# A nanobody against a NIPSNAP domain, swap by swap

Let's begin with the surface our binder covers, on a NIPSNAP domain-containing protein from Aneurinibacillus. It takes in two helical stretches and a loop, and offers both charged and hydrophobic side chains.

Here is the target: MNWIQVFAEYKIIPEKRGEYLQKIKDIAIAMEKIGARNFVLQEGVDQPGLFVEMFHVPTVEAYRKIKRKRCEETGTSGGFWQSINDCIVAGTNRLNMWAFAPVDIDGSGE

And here is the starting nanobody: EVQLVESGGGLVQAGGSLRLSCVASGIDVELDEVAWYRQPPGNERDWVATILGTIIDYADSVKGRFTVSRDNAKNTLYLQMNSLEPEDTATYYCWDDDNEIWGQGTLVTVSS

The two are predicted to dock like this:
Amino acid sequence: MNWIQVFAEYKIIPEKRGEYLQKIKDIAIAMEKIGARNFVLQEGVDQPGLFVEMFHVPTVEAYRKIKRKRCEETGTSGGFWQSINDCIVAGTNRLNMWAFAPVDIDGSGE
Amino acid sequence: EVQLVESGGGLVQAGGSLRLSCVASGIDVELDEVAWYRQPPGNERDWVATILGTIIDYADSVKGRFTVSRDNAKNTLYLQMNSLEPEDTATYYCWDDDNEIWGQGTLVTVSS
């Protein structure tokens, strides 16, 4: 099971916190339908309003599909996968994510 | 080959209703993420609604007035538009996100 760990980090506009929490709930459910597992949303203890999404995907292909849907330009105004972008302080209405594959440090064979 | 064909657009008075259809071929509307967008005259394409499996989500501007549904036997996505306003005037497009394919659009004009 070589699940890939994915992260996304962003700061939410305080007055849009409620809107954001409703939207991210639906996005998490949608991501699970296309391969994401173990979704966790956390908020910074030292930075209130800073949120981190963490989840796993089974393949690099699944990661790239989710990244394309959520992070890449679509040529349109709005979208289901981009629905939290107007809640993000950064002002670009885009977020980024990155992913990490497990590393076998015990030399189990290859 | 993937193809999406919209129909059902026309002229309607404010407060009226229309139902748009998007007939798909080369994809399965039950399995793919499919969406409605609209392009008001002189503007960008704006998201209207998305259907993905059992998830249906709407732009705030149309919630409560528009309803997405599908008929899997006909491989067709519908957009029921009620309580239409002049601001709903646009060309409406069907979009398949998995294949990144647009339909050719159907024009809806809402008069006051």

We number sequentially along each chain, without antibody conventions. Every structure and outcome here is a model's reasonable guess, and nothing has been measured.

At the outset, the binder's CDR2 lies against target I29, A30, K33, F80 and W81. Acids from CDR1 and CDR3 meet target R68 and K69, while the framework runs along the loop from T76 to F80. Each variant is compared with the baseline, our best design so far. Swaps always refer to the binder.

## T54I+D97R+D98E

In CDR2, T54 grazes target K33. In CDR3, D97 forms salt bridges with target R68 and K69, and D98 with K69. In the presence of these swaps, predicted binding appears greatly diminished, so we keep the starting design. The model cannot place the variant reliably. An arginine facing two positive side chains is a plausible culprit, though it isn't tested alone.

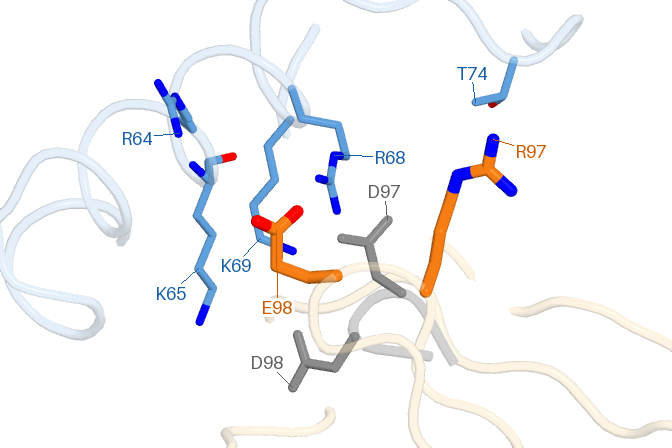
D97R and D98E near target K65, R68 and K69, with old side chains gray, new ones orange and target residues blue. In every panel, a dashed line is a polar contact in that particular model; the text goes by what most predictions agree on, which may be fewer bonds.

## G53D+T54D

We stay with T54 and add its neighbor G53, which makes no lasting contact. Once this variant is considered, binding is expected to increase, and it becomes the baseline. Both aspartates form salt bridges with target K33, and D53 also rests against it. Giving that lysine negative partners probably explains the gain.

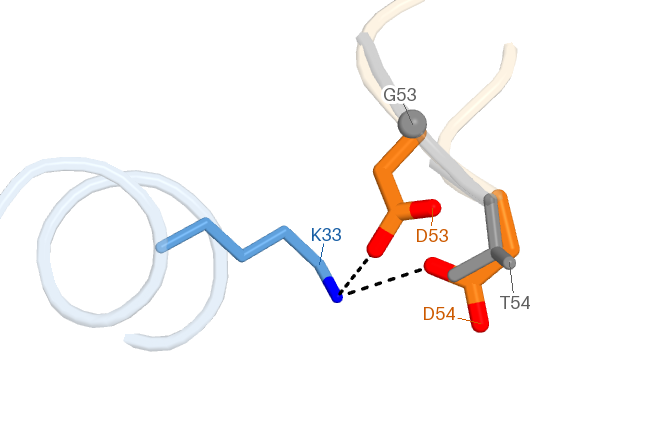
G53D and T54D beside target K33.

## E33G+D97Y+E100D

The binder's E33, in CDR1, pairs with target K69 and both hydrogen-bonds to and leans on W81. D97 engages R68 and K69, and E100 in CDR3 pairs with R68. With these swaps, predicted affinity drops sharply, and no trustworthy pose emerges. Removing both E33 and D97 likely leaves K69 short of countercharge.

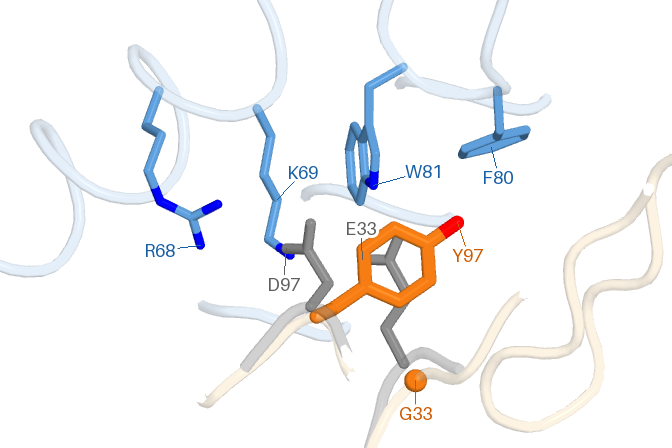
E33G and D97Y, laid onto the earlier pose, with target R68, K69, F80 and W81.

## D53M+D57N+E100Q

D53 pairs with target K33, D57 in CDR2 touches F80, and E100 pairs with R68. Modelled binding appears much weaker here. M53 lies against A30 and K33, N57 hydrogen-bonds to the S77 backbone, and Q100 only brushes R68. The binder shifts, and framework residues R45 and W47 lose their backbone bonds to target S77. Shedding three negative charges may be what unsettles it.

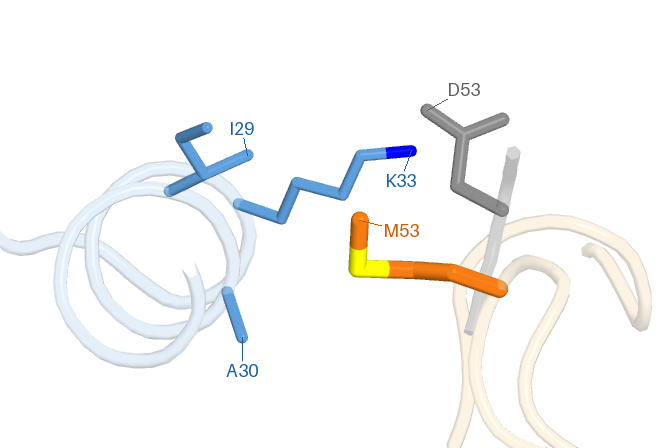
D53M near target I29, A30 and K33.

## L31D+I55L

L31 in CDR1 has no regular partner, while I55 in CDR2 touches target I29, A30, K33 and F80. Binding is expected to stay level, so the baseline stands. D31 also makes no lasting contact, and L55 keeps I29 and F80. Either hydrophobic shape seems acceptable there.

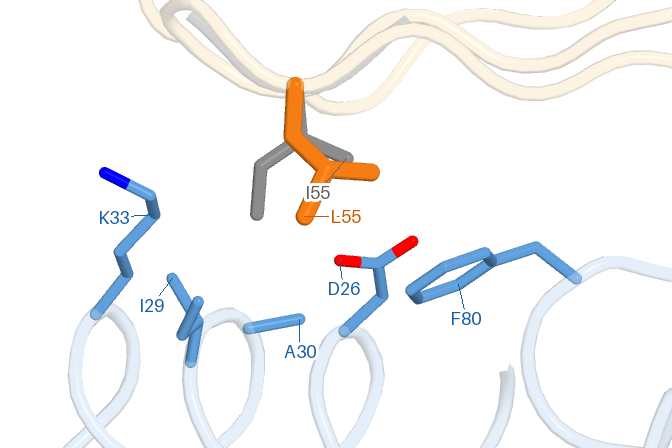
I55L among target I29, A30, K33 and F80.

## L52K+D57N

L52 in CDR2 sits against target A30 and W81, and D57 against F80. In the event of these swaps, affinity will probably fall steeply. The model finds no convincing placement. A lysine would bring positive charge into a greasy patch near target K33, although N57 may share the blame.

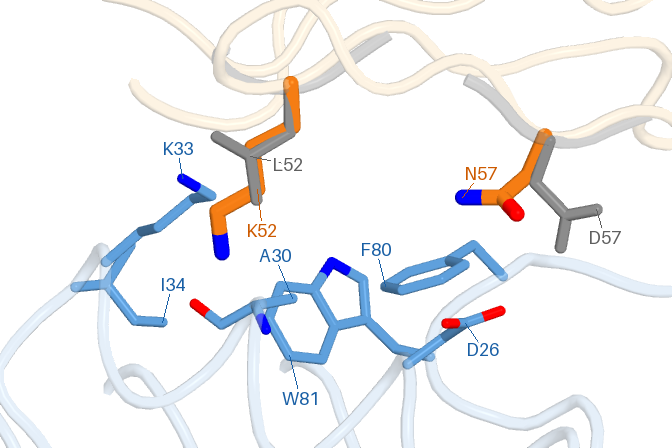
L52K and D57N, laid onto the earlier pose, near target A30, K33, F80 and W81.

## D57F+N99E

Again we change D57, next to target F80, this time with N99, a CDR3 residue without a steady partner. Predicted binding appears enhanced, and we carry both swaps forward. F57 spans target D26, A30 and F80, while E99 stays out of contact. Binder L52 also reaches I34, though W47 gives up its backbone bond to S77. The ring plausibly suits this largely nonpolar spot better than an acid does.

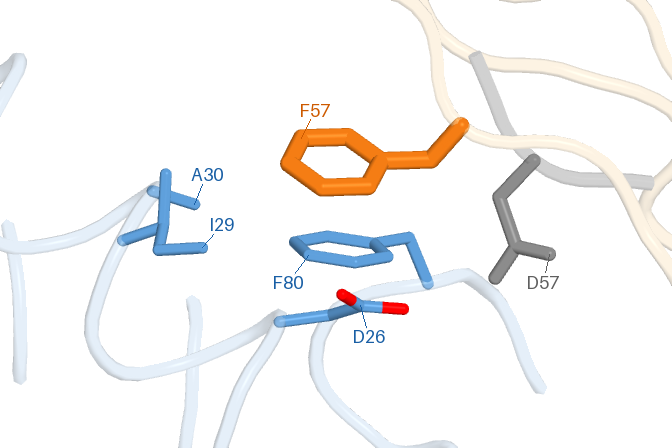
D57F with target D26, I29, A30 and F80.

## L52I+F57S

L52 now touches target A30, K33, I34 and W81, and F57 covers D26, A30 and F80. Binding is expected to hold about level, and we keep the baseline. I52 contacts K33 and F80, and S57 only F80. Binder D54 loses its salt bridge, but W47 regains its bond to S77. Perhaps these changes offset each other; the ring, at least, looks dispensable.

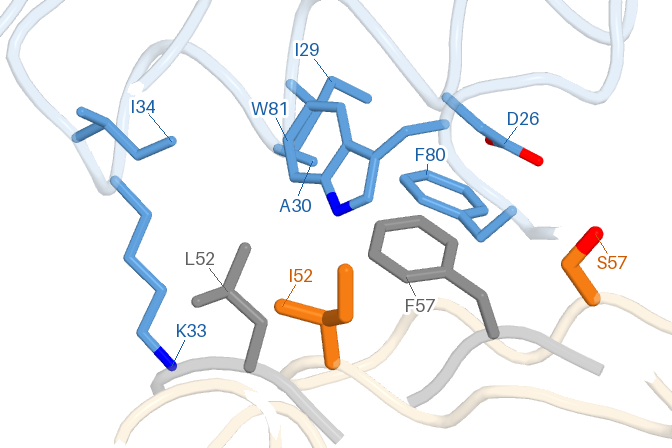
L52I and F57S near target A30, K33, I34, F80 and W81.

## E33Q+F57D+E100Y

E33 holds target K69 and W81, F57 lies across D26, A30 and F80, and E100 pairs with R68. Affinity will probably decrease a great deal. Q33 hydrogen-bonds to K69 and W81, and Y100 rests on R68, but neither can form a salt bridge. D57 sits close to target D26, so repulsion may add to the cost.

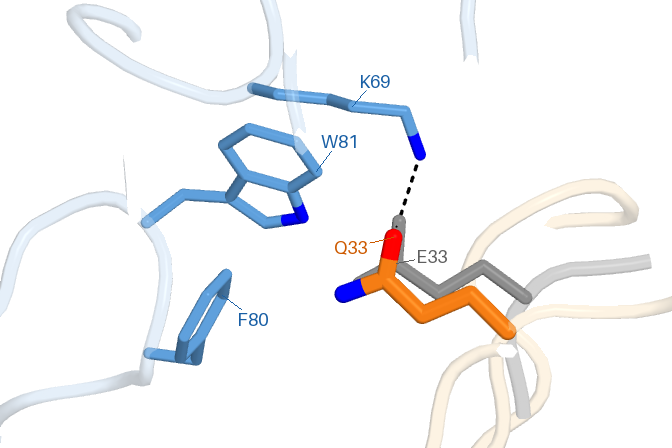
E33Q with target K69, F80 and W81.

## T50V+W95N+D98Q

T50 in CDR2 skims target F80, W95 in CDR3 rests on T76, and D98 now bridges K65, R68 and K69. In the presence of these swaps, computed binding appears diminished. V50 settles against F80, but N95 and Q98 lose their partners. The missing salt bridges are a likely reason.

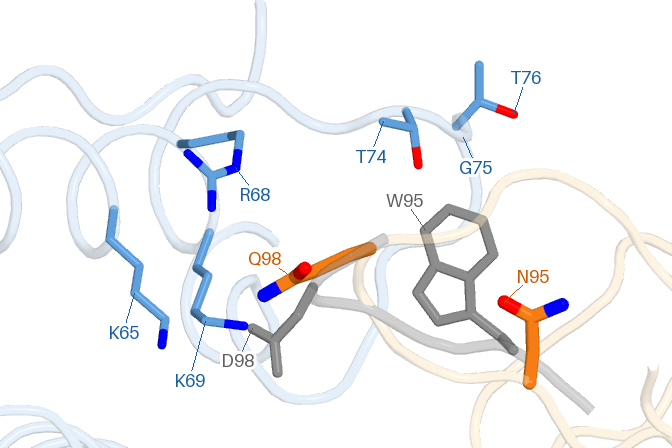
W95N and D98Q near target K65, R68, K69 and T76.

## W95F+D98S

We change two of those residues again: W95, on target T76, and D98, amid the positive cluster. Binding is expected to decrease. Neither replacement keeps a stable contact, and binder D97 loses its backbone hydrogen bond to R68. A small, neutral serine presumably cannot stand in for the acid.

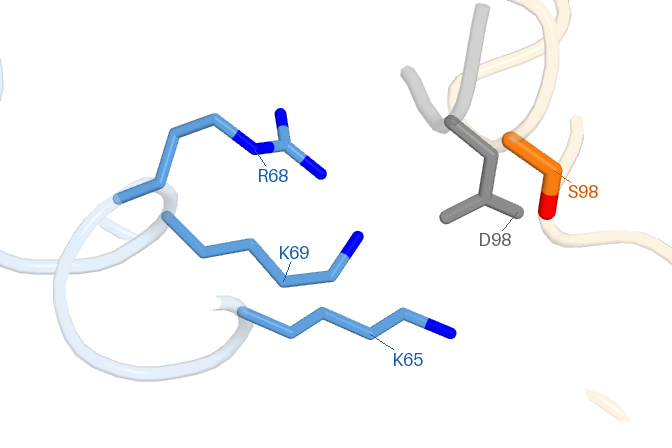
D98S facing target K65, R68 and K69.

## W95F+E100D

Now the swap at W95, on target T76, comes with one at E100, the partner of R68. Affinity will probably stay put, and so does our baseline. F95 touches T76 this time, while the shorter D100 leaves R68 and just grazes T74. So that salt bridge seems optional. And since W95F is tolerated here, D98S becomes the stronger suspect in the previous variant.

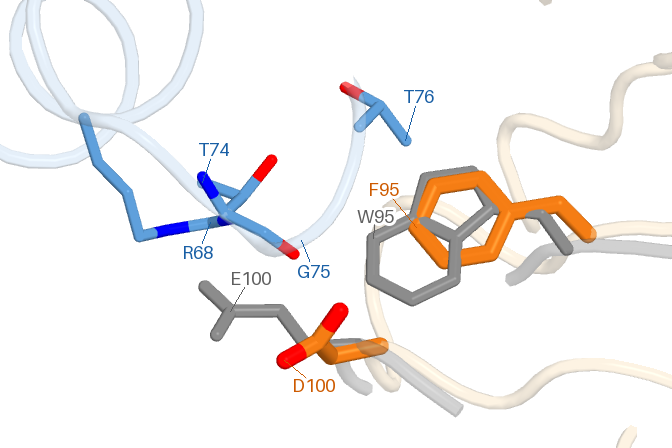
W95F and E100D near target R68, T74 and T76.

## L52Y+W95T+D98T

L52 nestles among target A30, K33, I34 and W81, W95 touches T76, and D98 meets the positive cluster. Predicted binding appears severely diminished. Y52 keeps only K33 and I34, neither threonine finds a partner, and binder E33 no longer leans on W81. A tyrosine may be too bulky here, compounding the loss of D98.

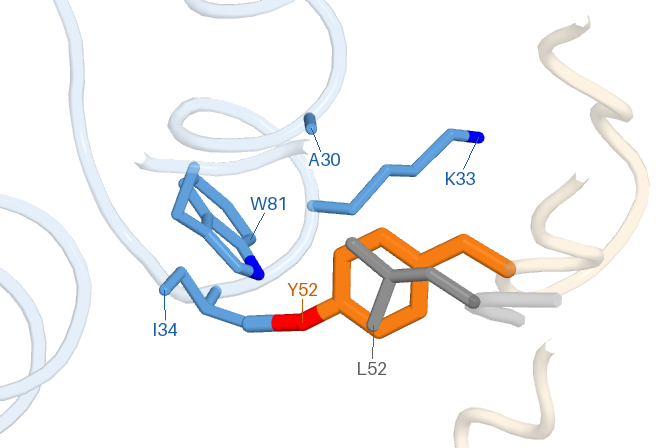
L52Y with target A30, K33, I34 and W81.

## D54G+F57N+D97H

D54 pairs with target K33, F57 covers D26, A30 and F80, and D97 bridges R68 and K69. Binding is expected to fall far below the baseline, and the pose is too uncertain to read. Taking acids from both positive patches while removing the ring may simply be too much.

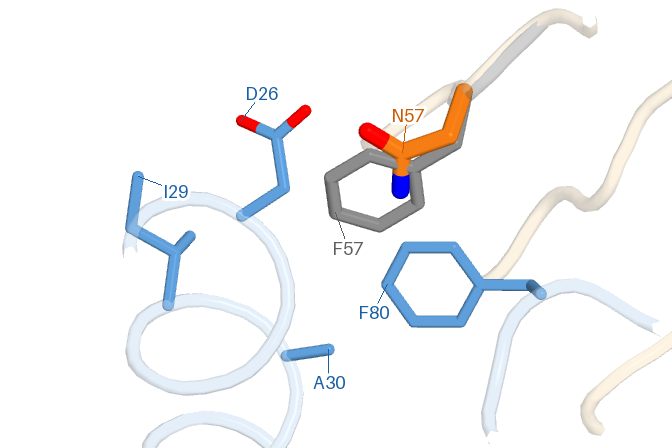
F57N, laid onto the earlier pose, with target D26, I29, A30 and F80.

## D54E+D97W

Here we change just the two acids, D54 at target K33 and D97 at R68 and K69. Affinity will probably decrease. E54 preserves its salt bridge, while W97 lies against K69 and W81, and binder D98 loses its pairing with K69. This suggests that packing at position 97 is a poor substitute for charge.

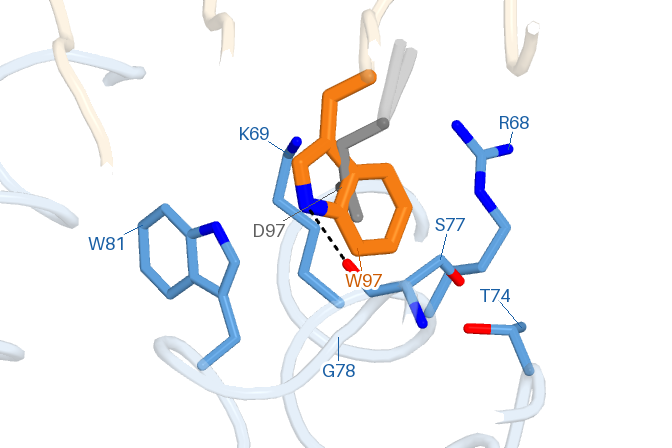
D97W near target R68, K69 and W81.

## D32E+I55L+E100L

D32 in CDR1 has no steady partner, I55 now touches only target K33, and E100 pairs with R68. With these swaps, predicted binding appears enhanced, and we adopt all three. E32 remains out of contact, L55 reaches I29 as well as K33, and L100 lies along R68. In the framework, E44 gains a hydrogen bond to the target's S77 backbone, and R45 meets T76. Better packing may be responsible, but I55L came out level in an earlier variant, and no single swap can claim the gain.

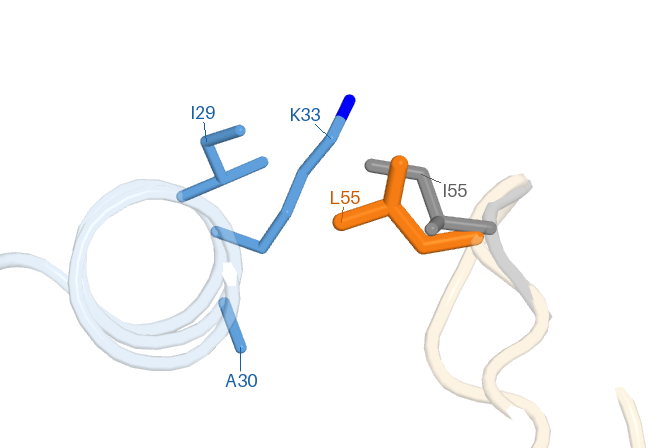
I55L with target I29, A30 and K33.

## What this target wants

That last variant is our best. It carries D32E+G53D+T54D+I55L+D57F+N99E+E100L, has a confidently modelled interface, and is predicted to bind far better than the start.

Its sequence is: EVQLVESGGGLVQAGGSLRLSCVASGIDVELEEVAWYRQPPGNERDWVATILDDLIFYADSVKGRFTVSRDNAKNTLYLQMNSLEPEDTATYYCWDDDELIWGQGTLVTVSS

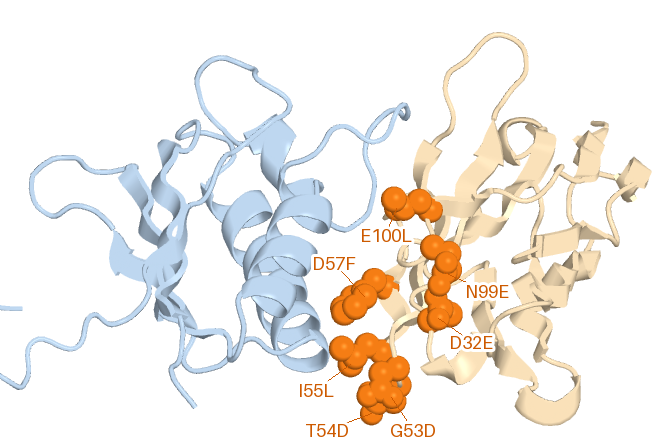
The final complex, with the target pale blue, the binder pale orange and side chains that differ from the start as orange spheres.

The predictions favor acids facing the target's lysines: binder D53 and D54 at K33, and E33, D97 and D98 at K69, with D98 also reaching K65. Every variant that replaces E33, D97 or D98 fares worse, though always with other swaps present. Position 100 is freer, and a leucine against target R68 can serve.

On the patch formed by target I29, A30, I34, F80 and W81, the predictions favor leucine or isoleucine at binder positions 52 and 55. Phenylalanine suits 57, though serine is tolerated alongside I52. Binder framework residues Y37, E44 to W47, and W102 hold the target's loop from T76 to F80 through packing and hydrogen bonds.

The predictions argue against positive charge at binder positions 52 and 97, tyrosine at 52, asparagine or aspartate at 57, and above all stripping away the acids that face target K69.